# An antibody against a Schistosoma DUF6451 protein

One arginine on a helix of the target, a DUF6451 domain-containing protein from Schistosoma, forms salt bridges with both chains of the starting antibody. Other basic side chains and hydrophobic patches surround it.

Target: MEDVKTFTYLGSMIDERGGSDADVKARTSKARATYLQLRNVWNSEQLSTNTRVRIFNTNVKTVLLYGAETWRTTKAIIQKIQMFINSCLRKILQIRWPNTINNNVLWERTNQIPVEEEIRRKRWKWIGHT

Starting antibody Fv: VH: QVQLQQSGPRLVRPSQTLSLTCAISGDSVSSKYNPWSWIRQSPSRGLEWLGRTFFASKWYNDYAVSVKSRITVNPDTSRNQFTLQLNSVTPEDTALYYCARGLWEFFVDVFAYWGQGTLVTVSS VL: QSALTQPASVSGSPGQSITISCTGTSSDIGDDEPVTWYQQHPDKAPKVLLYYNDERPSGVSSRFSGSKSGNTASLTISGLQAEDQADYHCSSETRNNQEVFGGGTKLTVL

In silico complex, binder last:
């Protein structure tokens, strides 16, 4: 049994995949918890999809992507961030089997852009460009 | 080194409440953004997640749909433990019960640390 | 019964490769729902074998690898050894924020 090593072990494996892993690690656990604590918002019959997405962007994406302009991110880390956001958005739209939509339709319905592009735009704003 | 030690009765009669305790060492039950779960295992259903508690802005719970009406998972910060209460048990609740500490880092959702297991039999 | 379907058993000879499948719906195991694999020896709790479809924790042999295509995840064990004889479980989080497991696969090494 490797209980202590298992905790450090998972963190070490992710560190080997790219720099800025400590920031991504801290942001991702907080982002998941923040998403879950807002479940009454996601399940509300009184809130529109647009309002739910706005609350998601403000509360969950903001936590997840804070400081992202300074990250040395790998493609693998960006993909994991994108998967998490996509999963949350599908839950917010209540898209369940057998109903499916591809990512382009998902992003159009939720007024989203790919995470890689969001980070690129944050970097340009950080250095004074758009 | 996170370690989870389980305790509780091994025999429960039908219609009663199954109560189990998971004592934690090497971490705090109130550590932020770490889920504390109960999982059971039976030959007919395999591993079955029952529910969790976690601390963020306050305490939150998530429960499996199959048991949501009967289950409560509570933290106990003064004793650094968390508990399972499963009401109105039937023989179908007979299983090996585990507590587990999860990890949510890097979008991982794993049960990284497990208790030793408690075989609970529900019968007259 | 289980939200994720696994074969009940698989077998192989030492040195060979075997693959264990895990299949569910797009809500349970789709493109954005990563899969975790657990190894469980008799009378022991499960331990993480792979996470995020194909990532190996430190200390897990490179003989264990994973993949996912569509709604099917696969665990491959190459260079099969006697100590690989165990139960193997897949898991994921569904779109309803439920943690689900496969029914488990008993691997026998002959």
């Amino acid at each position: 049994m490797e209980d202590v090593k298992t905790f450090t072990y998972l963190g070490s494996m992710i560190d080997e995949r790219g720099g800025s892993d400590a920031d991504v690690k801290a942001r991702t656990s907080k982002a998941r918890a923040t998403y879950l604590q807002l479940r009454n918002v996601w399940n509300s019959e009184q809130l529109s999809t647009n309002t739910r997405v706005r609350i998601f962007n403000t509360n969950v994406k903001t936590v997840l992507l804070y400081g992202a302009e300074t990250w040395r991110t790998t493609k693998a880390i960006i993909q994991k961030i994108q998967m998490f956001i996509n999963s949350c958005l599908r839950k917010i739209l209540q898209i369940r089997w057998p109903n499916t939509i591809n990512n382009n339709v998902l992003w159009e319905r939720t007024n989203q852009i790919p995470v890689e592009e969001e980070i690129r735009r944050k970097r340009w704003k950080w250095i004074g460009h758009t | 080194q996170v370690q989870l030690q389980q305790s509780g009765p091994r025999l429960v009669r039908p219609s009663q409440t199954l109560s189990l305790t998971c004592a934690i060492s090497g971490d705090s039950v109130s550590s932020k953004y770490n889920p504390w779960s109960w999982i059971r295992q039976s030959p007919s259903r395999g591993l079955e997640w029952l529910g969790r508690t976690f601390f963020a802005s306050k305490w939150y719970n998530d429960y499996a749909v199959s048991v949501k009406s009967r289950i409560t998972v509570n933290p106990d910060t003064s004793r650094n433990q968390f508990t399972l209460q499963l009401n109105s048990v039937t023989p179908e609740d007979t299983a090996l019960y585990y507590c587990a500490r999860g990890l949510w880092e890097f979008f991982v959702d794993v049960f990284a640390y497990w208790g030793q297991g408690t075989l609970v039999t529900v019968s007259s | 019964q289980s939200a994720l379907t696994q074969p009940a058993s698989v077998s192989g000879s030492p040195g060979q490769s075997i693959t264990i499948s895990c299949t569910g719906t797009s809500s349970d195991i789709g493109d954005d729902e990563p899969v975790t694999w657990y190894q469980q020896h008799p009378d022991k709790a499960p331990k993480v074998l792979l996470y995020y479809n194909d990532e190996r924790p430190s200390g897990v042999s490179s003989r264990f690898s994973g993949s996912k295509s569509g709604n099917t995840a696969s665990l491959t064990i190459s260079g099969l050894q006697a100590e690989d004889q165990a139960d193997y479980h897949c898991s994921s989080e569904t779109r309803n924020n439920q943690e689900v497991f496969g029914g488990g696969t008993k691997l026998t090494v002959l």

That arginine is target Arg32; numbering runs sequentially along each chain. All structures, and all verdicts on whether binding rises, falls or holds, are computed rather than measured. Each trial mutates the reference, the best design so far.

## The heavy-chain loops

Problem 1. What does heavy-chain Y60W+F106Y do?

Solution. The pair is predicted to improve binding and enters the reference. Trp60 adds a hydrogen bond to its packing against target Gln37, while Tyr106 gains hydrogen bonds to target Asp21. Both remain aromatic and make new polar contacts, so either could be responsible.

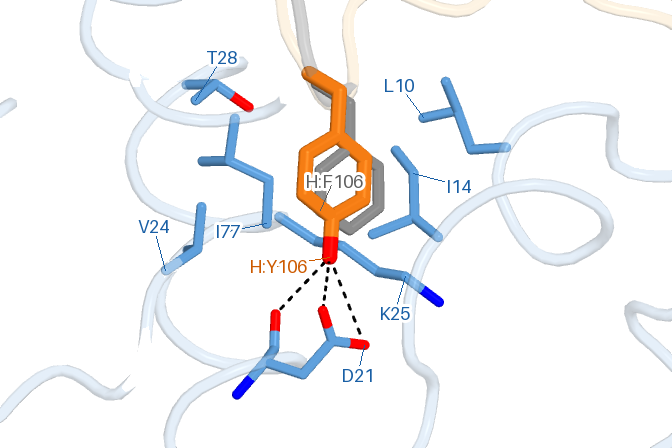
Heavy-chain F106Y, old side chain gray and new orange, with target residues including Asp21, Lys25 and Thr28 in blue. These views use one predicted model apiece and draw its polar contacts as dashes; the text follows the consensus of the predictions, so the two can differ.

## The light-chain loops

Problem 2. How does light-chain D32Y fare?

Solution. Predicted affinity decreases sharply. Asp32 forms a salt bridge with target Arg90 and a hydrogen bond with target Asn86. The mutant cannot be placed reliably, so blaming the lost charge is an inference.

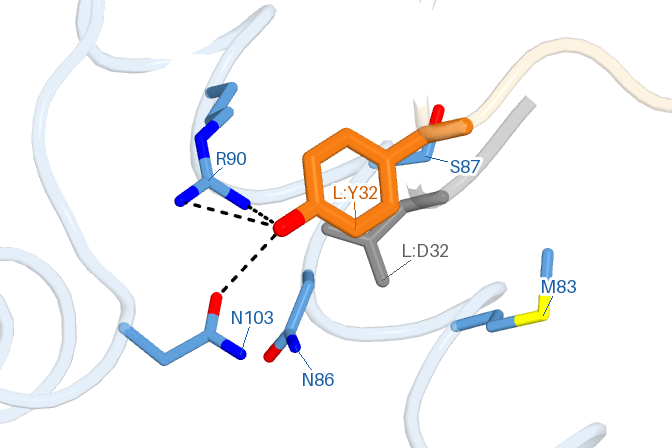
Light-chain D32Y with target Met83, Asn86, Ser87 and Arg90.

Problem 3. What follows from light-chain T94D?

Solution. Predicted affinity increases, and the mutation is kept. Thr94 has no stable target contact, and Asp94 only grazes target Lys91. Light-chain Glu33 gains a salt bridge to that lysine, so the benefit may be indirect or broadly electrostatic.

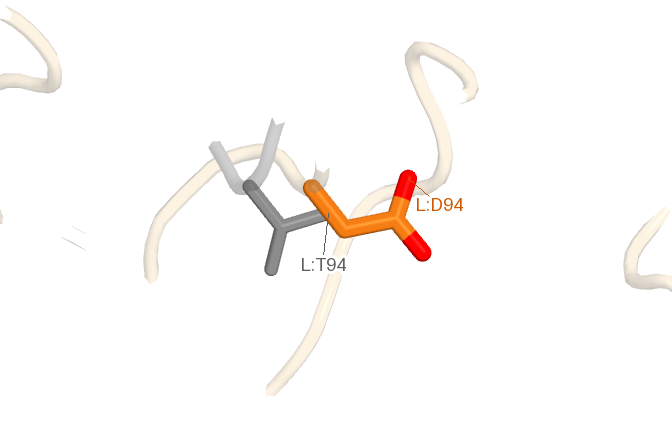
Light-chain T94D, with no target residue near enough to draw.

Problem 4. Does light-chain N96S matter?

Solution. Predicted affinity is essentially unchanged, so Asn96 stays. It has no steady partner here, and serine merely brushes target Arg96, suggesting little is at stake.

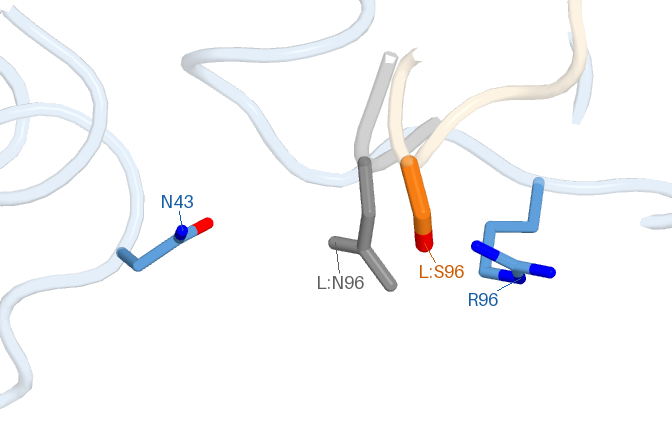
Light-chain N96S with target Asn43 and Arg96.

Problem 5. What is the effect of light-chain P57D?

Solution. It is predicted to improve binding and joins the reference. Pro57 skims target Tyr9, whereas Asp57 makes no lasting contact. Elsewhere, hydrogen bonds to target Gln37 appear and heavy-chain Asp109 loses its salt bridge to target Arg32. These contacts do not clearly explain the gain.

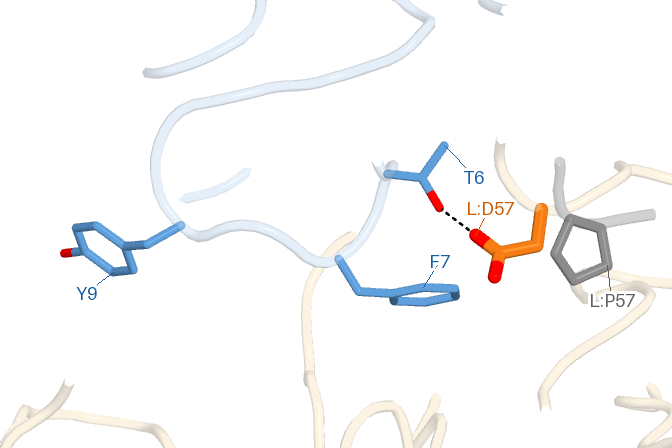
Light-chain P57D with target Thr6, Phe7 and Tyr9.

## Along the target helix from Lys80 to Lys91

Problem 6. What happens with heavy-chain Y113I + light-chain Y52W?

Solution. Predicted affinity holds level, and neither is kept. Heavy-chain position 113 has no steady target contact either way. Light-chain Trp52 lies against target Lys80 and Met83 as tyrosine does, so either ring seems to serve.

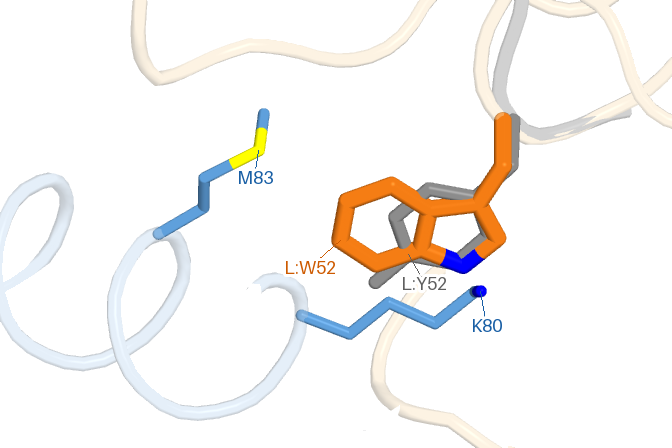
Light-chain Y52W with target Lys80 and Met83.

Problem 7. How does light-chain D32Y behave in the current reference?

Solution. Predicted affinity is again far lower. Tyr32 hydrogen-bonds to target Arg90 and the backbone of target Ile101, but the salt bridge is gone and the antibody shifts. A bulky neutral ring apparently cannot replace the compact acid.

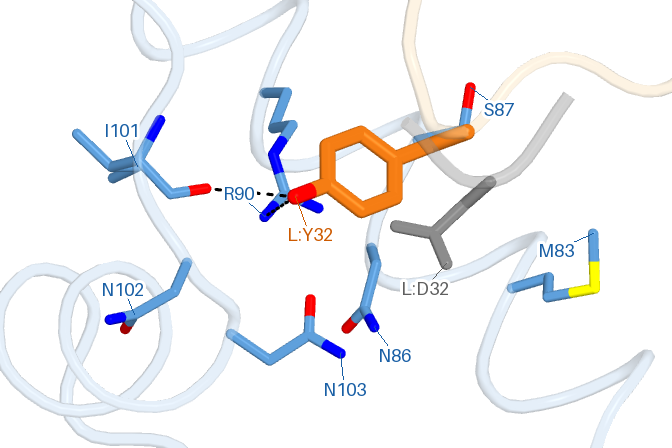
Light-chain D32Y with target Asn86, Arg90 and Ile101.

Problem 8. What does heavy-chain F107M do?

Solution. Predicted affinity is higher, and this becomes the reference. Phe107 touches target Thr28, Leu64, Lys80, Ile81 and Phe84. Met107 settles against target Met83 and Phe84, keeping the backbone hydrogen bond to target Arg32. The antibody shifts: heavy-chain Asp109 regains its salt bridge to that arginine, while heavy-chain Glu105 loses its own to target Lys25. Flexible methionine may let the loop seat better.

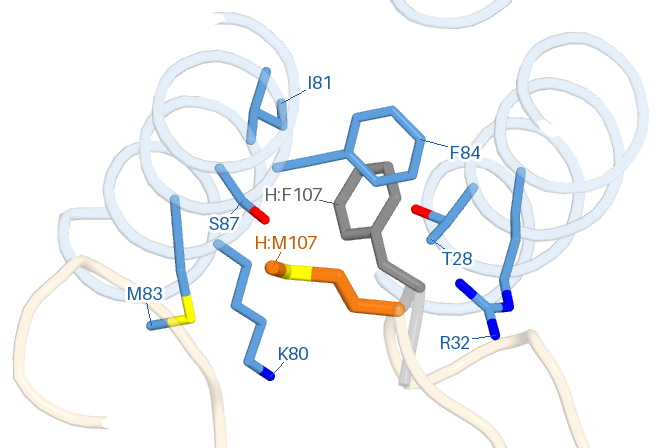
Heavy-chain F107M with target Thr28, Arg32, Met83 and Phe84.

## Around target Leu36 and Lys91

Problem 9. How does light-chain N97Y compare?

Solution. It is predicted to impair binding. Asn97 hydrogen-bonds to target Lys91. Tyrosine adds packing against target Tyr35 and Arg39 but gives up that bond, and heavy-chain hydrogen bonds to target Gln37 disappear. The ring may unsettle the neighbouring interface.

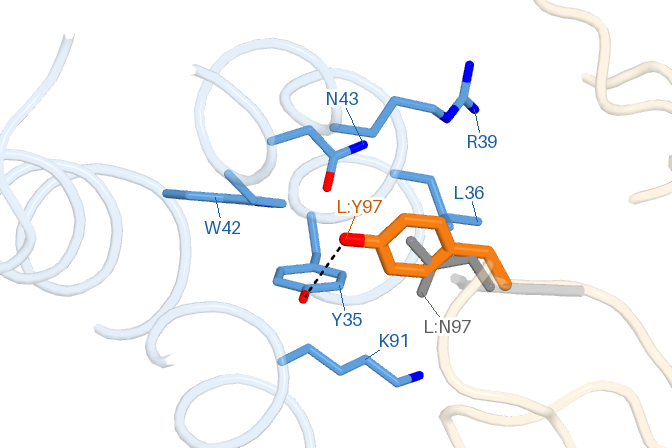
Light-chain N97Y with target Tyr35, Leu36, Arg39 and Lys91.

Problem 10. What about heavy-chain Y106W + light-chain N97W?

Solution. Predicted affinity decreases greatly. Heavy-chain Trp106 keeps contact with target Lys25 and reaches target Lys80. Light-chain Trp97 trades the hydrogen bond to target Lys91 for one to target Tyr35. Bulk at 97 is again suspect, but the two mutations cannot be separated.

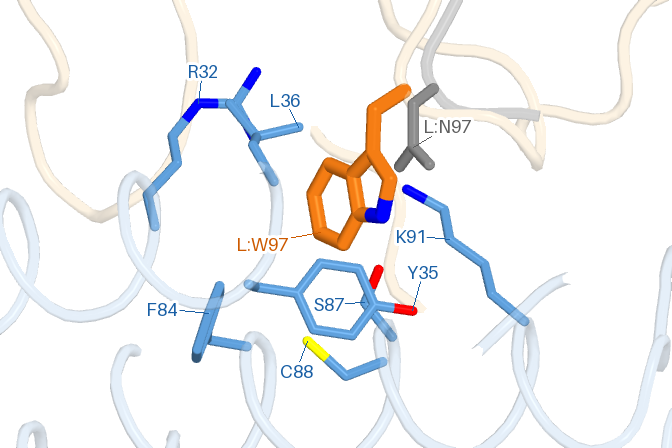
Light-chain N97W with target Tyr35, Leu36 and Lys91.

Problem 11. Does light-chain R95I change anything?

Solution. Predicted affinity stays about the same, and Arg95 remains. Isoleucine removes a positive charge near target Arg90 and still packs against target Lys91 and Arg96, but loses a hydrogen bond to the backbone of target Ile95. These effects may cancel.

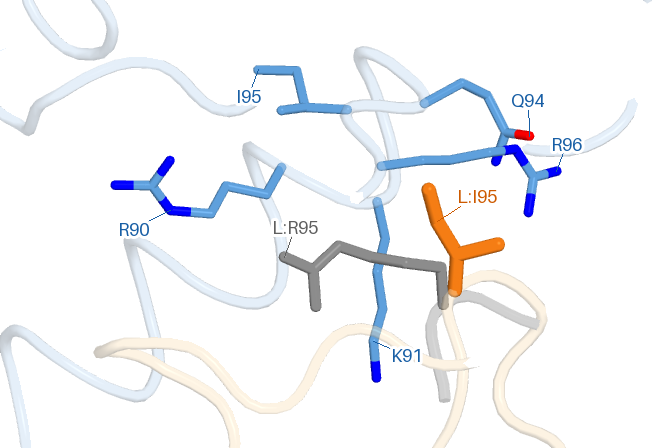
Light-chain R95I with target Arg90, Lys91, Ile95 and Arg96.

## Across the target's basic patches

Problem 12. What results from heavy-chain N61E + light-chain D31E?

Solution. The pair is predicted to preserve binding and is not adopted. Heavy-chain position 61 bonds to target Arg39 through its backbone, which glutamate also provides. Light-chain Glu31 loses aspartate's contacts with target Arg90 and Thr100, suggesting that they contribute little.

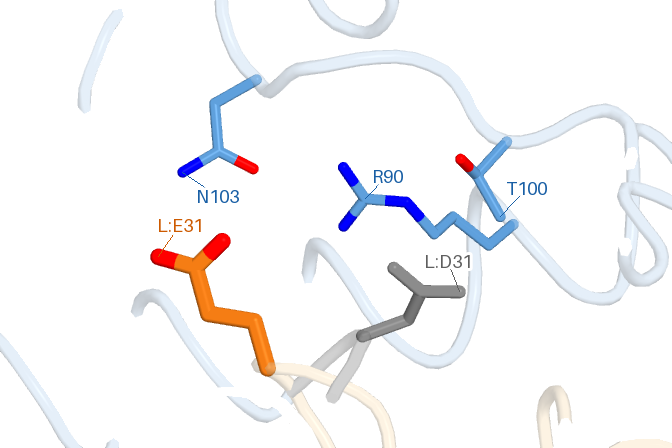
Light-chain D31E with target Arg90, Thr100 and Asn103.

Problem 13. How does heavy-chain E105Y fare?

Solution. Predicted affinity is lower. Tyrosine still rests against target Lys25, but the backbone hydrogen bond from this position to target Ser29 is lost. The ring may force the loop to rearrange.

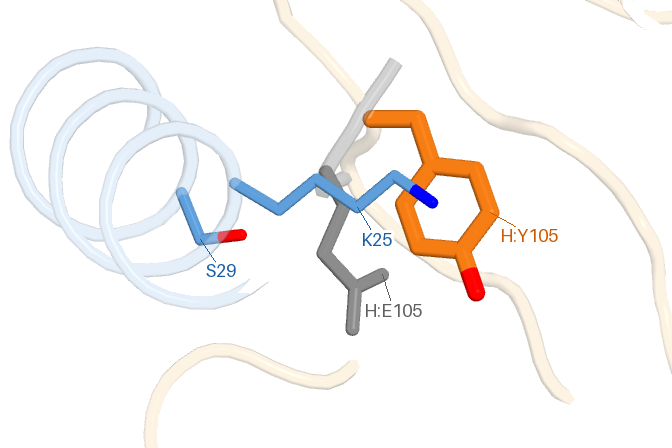
Heavy-chain E105Y with target Lys25 and Ser29.

Problem 14. What does heavy-chain Y33V + light-chain D32Y do?

Solution. It is predicted to impair binding severely. Heavy-chain Val33 reaches target Ser29 but no longer target Lys30 or Ala33, and light-chain Tyr32 again forfeits the salt bridge to target Arg90. D32Y alone is very costly in earlier references, so the valine's share is unknown.

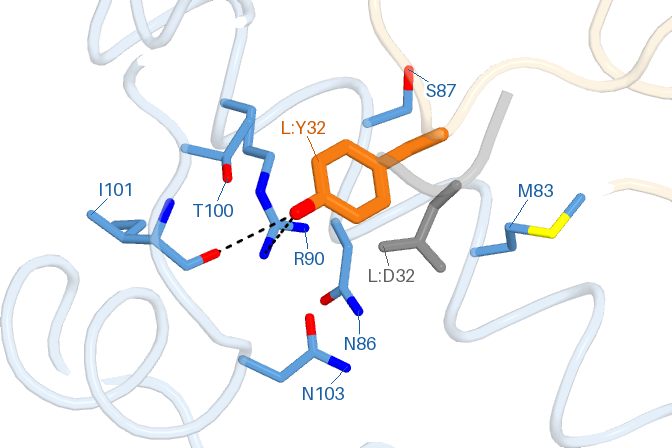
Light-chain D32Y with target Arg90, Thr100 and Ile101.

Problem 15. What happens with heavy-chain E105S?

Solution. Predicted affinity is about equal, so Glu105 stays. Serine retains both the packing against target Lys25 and the backbone bond to target Ser29. Taken with E105Y, this suggests that loop geometry matters more here than charge.

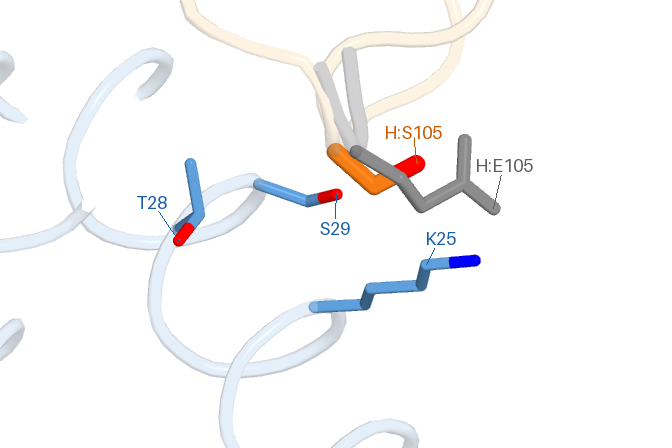
Heavy-chain E105S with target Lys25, Thr28 and Ser29.

Problem 16. What is the effect of light-chain E55D+R95H?

Solution. Predicted affinity hardly moves, and the reference stands. Asp55, though shorter, keeps the salt bridge to target Lys80. His95 hydrogen-bonds to target Arg96 instead of the backbone of target Ile95 and avoids the like-charge approach to target Arg90, plausibly an even trade.

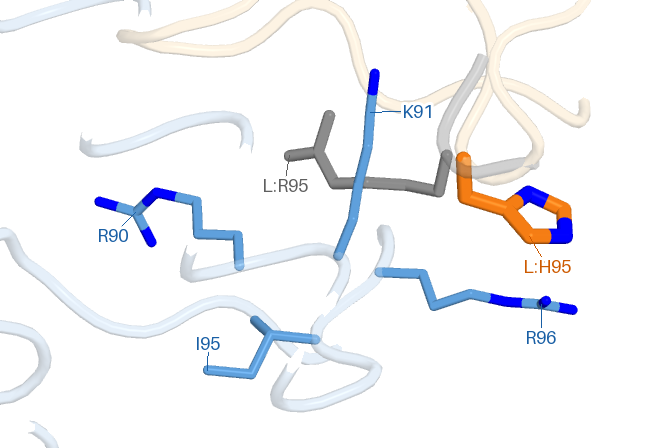
Light-chain R95H with target Arg90, Ile95 and Arg96.

Problem 17. How does heavy-chain D109E compare?

Solution. Predicted affinity decreases. Asp109 forms a salt bridge with target Arg32, which glutamate scarcely contacts. The charge is identical, so the extra methylene probably misplaces the carboxylate.

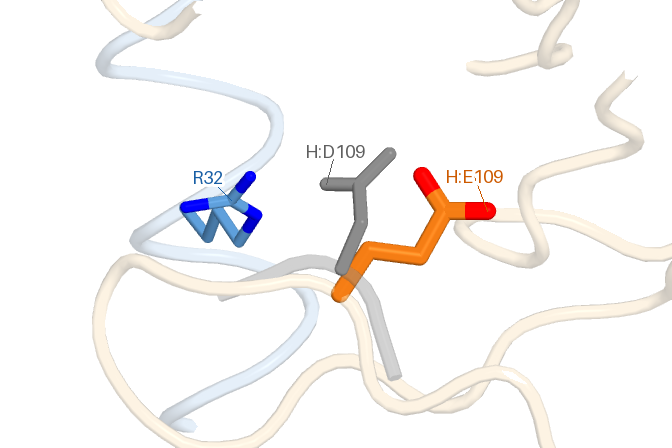
Heavy-chain D109E with target Arg32.

## The whole interface

The best design is the reference from trial 8, carrying heavy-chain Y60W+F106Y+F107M and light-chain P57D+T94D. Its predicted affinity is far higher than the starting antibody's, and its interface is modelled with confidence.

Final antibody Fv: VH: QVQLQQSGPRLVRPSQTLSLTCAISGDSVSSKYNPWSWIRQSPSRGLEWLGRTFFASKWWNDYAVSVKSRITVNPDTSRNQFTLQLNSVTPEDTALYYCARGLWEYMVDVFAYWGQGTLVTVSS VL: QSALTQPASVSGSPGQSITISCTGTSSDIGDDEPVTWYQQHPDKAPKVLLYYNDERDSGVSSRFSGSKSGNTASLTISGLQAEDQADYHCSSEDRNNQEVFGGGTKLTVL

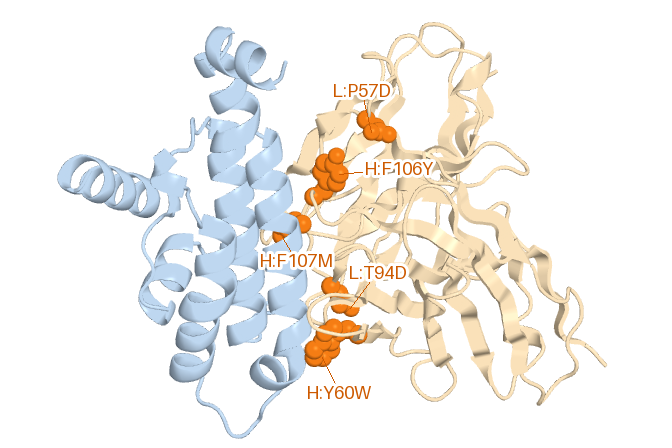
The final complex, target pale blue and antibody pale orange, with side chains that differ from the start as orange spheres.

The predictions favor well-placed acids against this basic surface, above all light-chain Asp32 at target Arg90, and also heavy-chain Asp109 at target Arg32. Either acid appears to serve at light-chain 55, opposite target Lys80. Aspartates at light-chain 57 and 94 help without firm contacts of their own.

Between the charges, the models favor flexible, hydrophobic methionine at heavy-chain 107 against target Met83 and Phe84. Heavy-chain Trp60 and Tyr106, facing target Gln37 and Lys25 respectively, are supported only as a pair. Small, polar asparagine suits light-chain 97 beside target Lys91, while light-chain 95 accepts varied chemistry.

The predictions argue against large aromatic rings at light-chain 32 and 97 or heavy-chain 105, and against lengthening the acid at heavy-chain 109.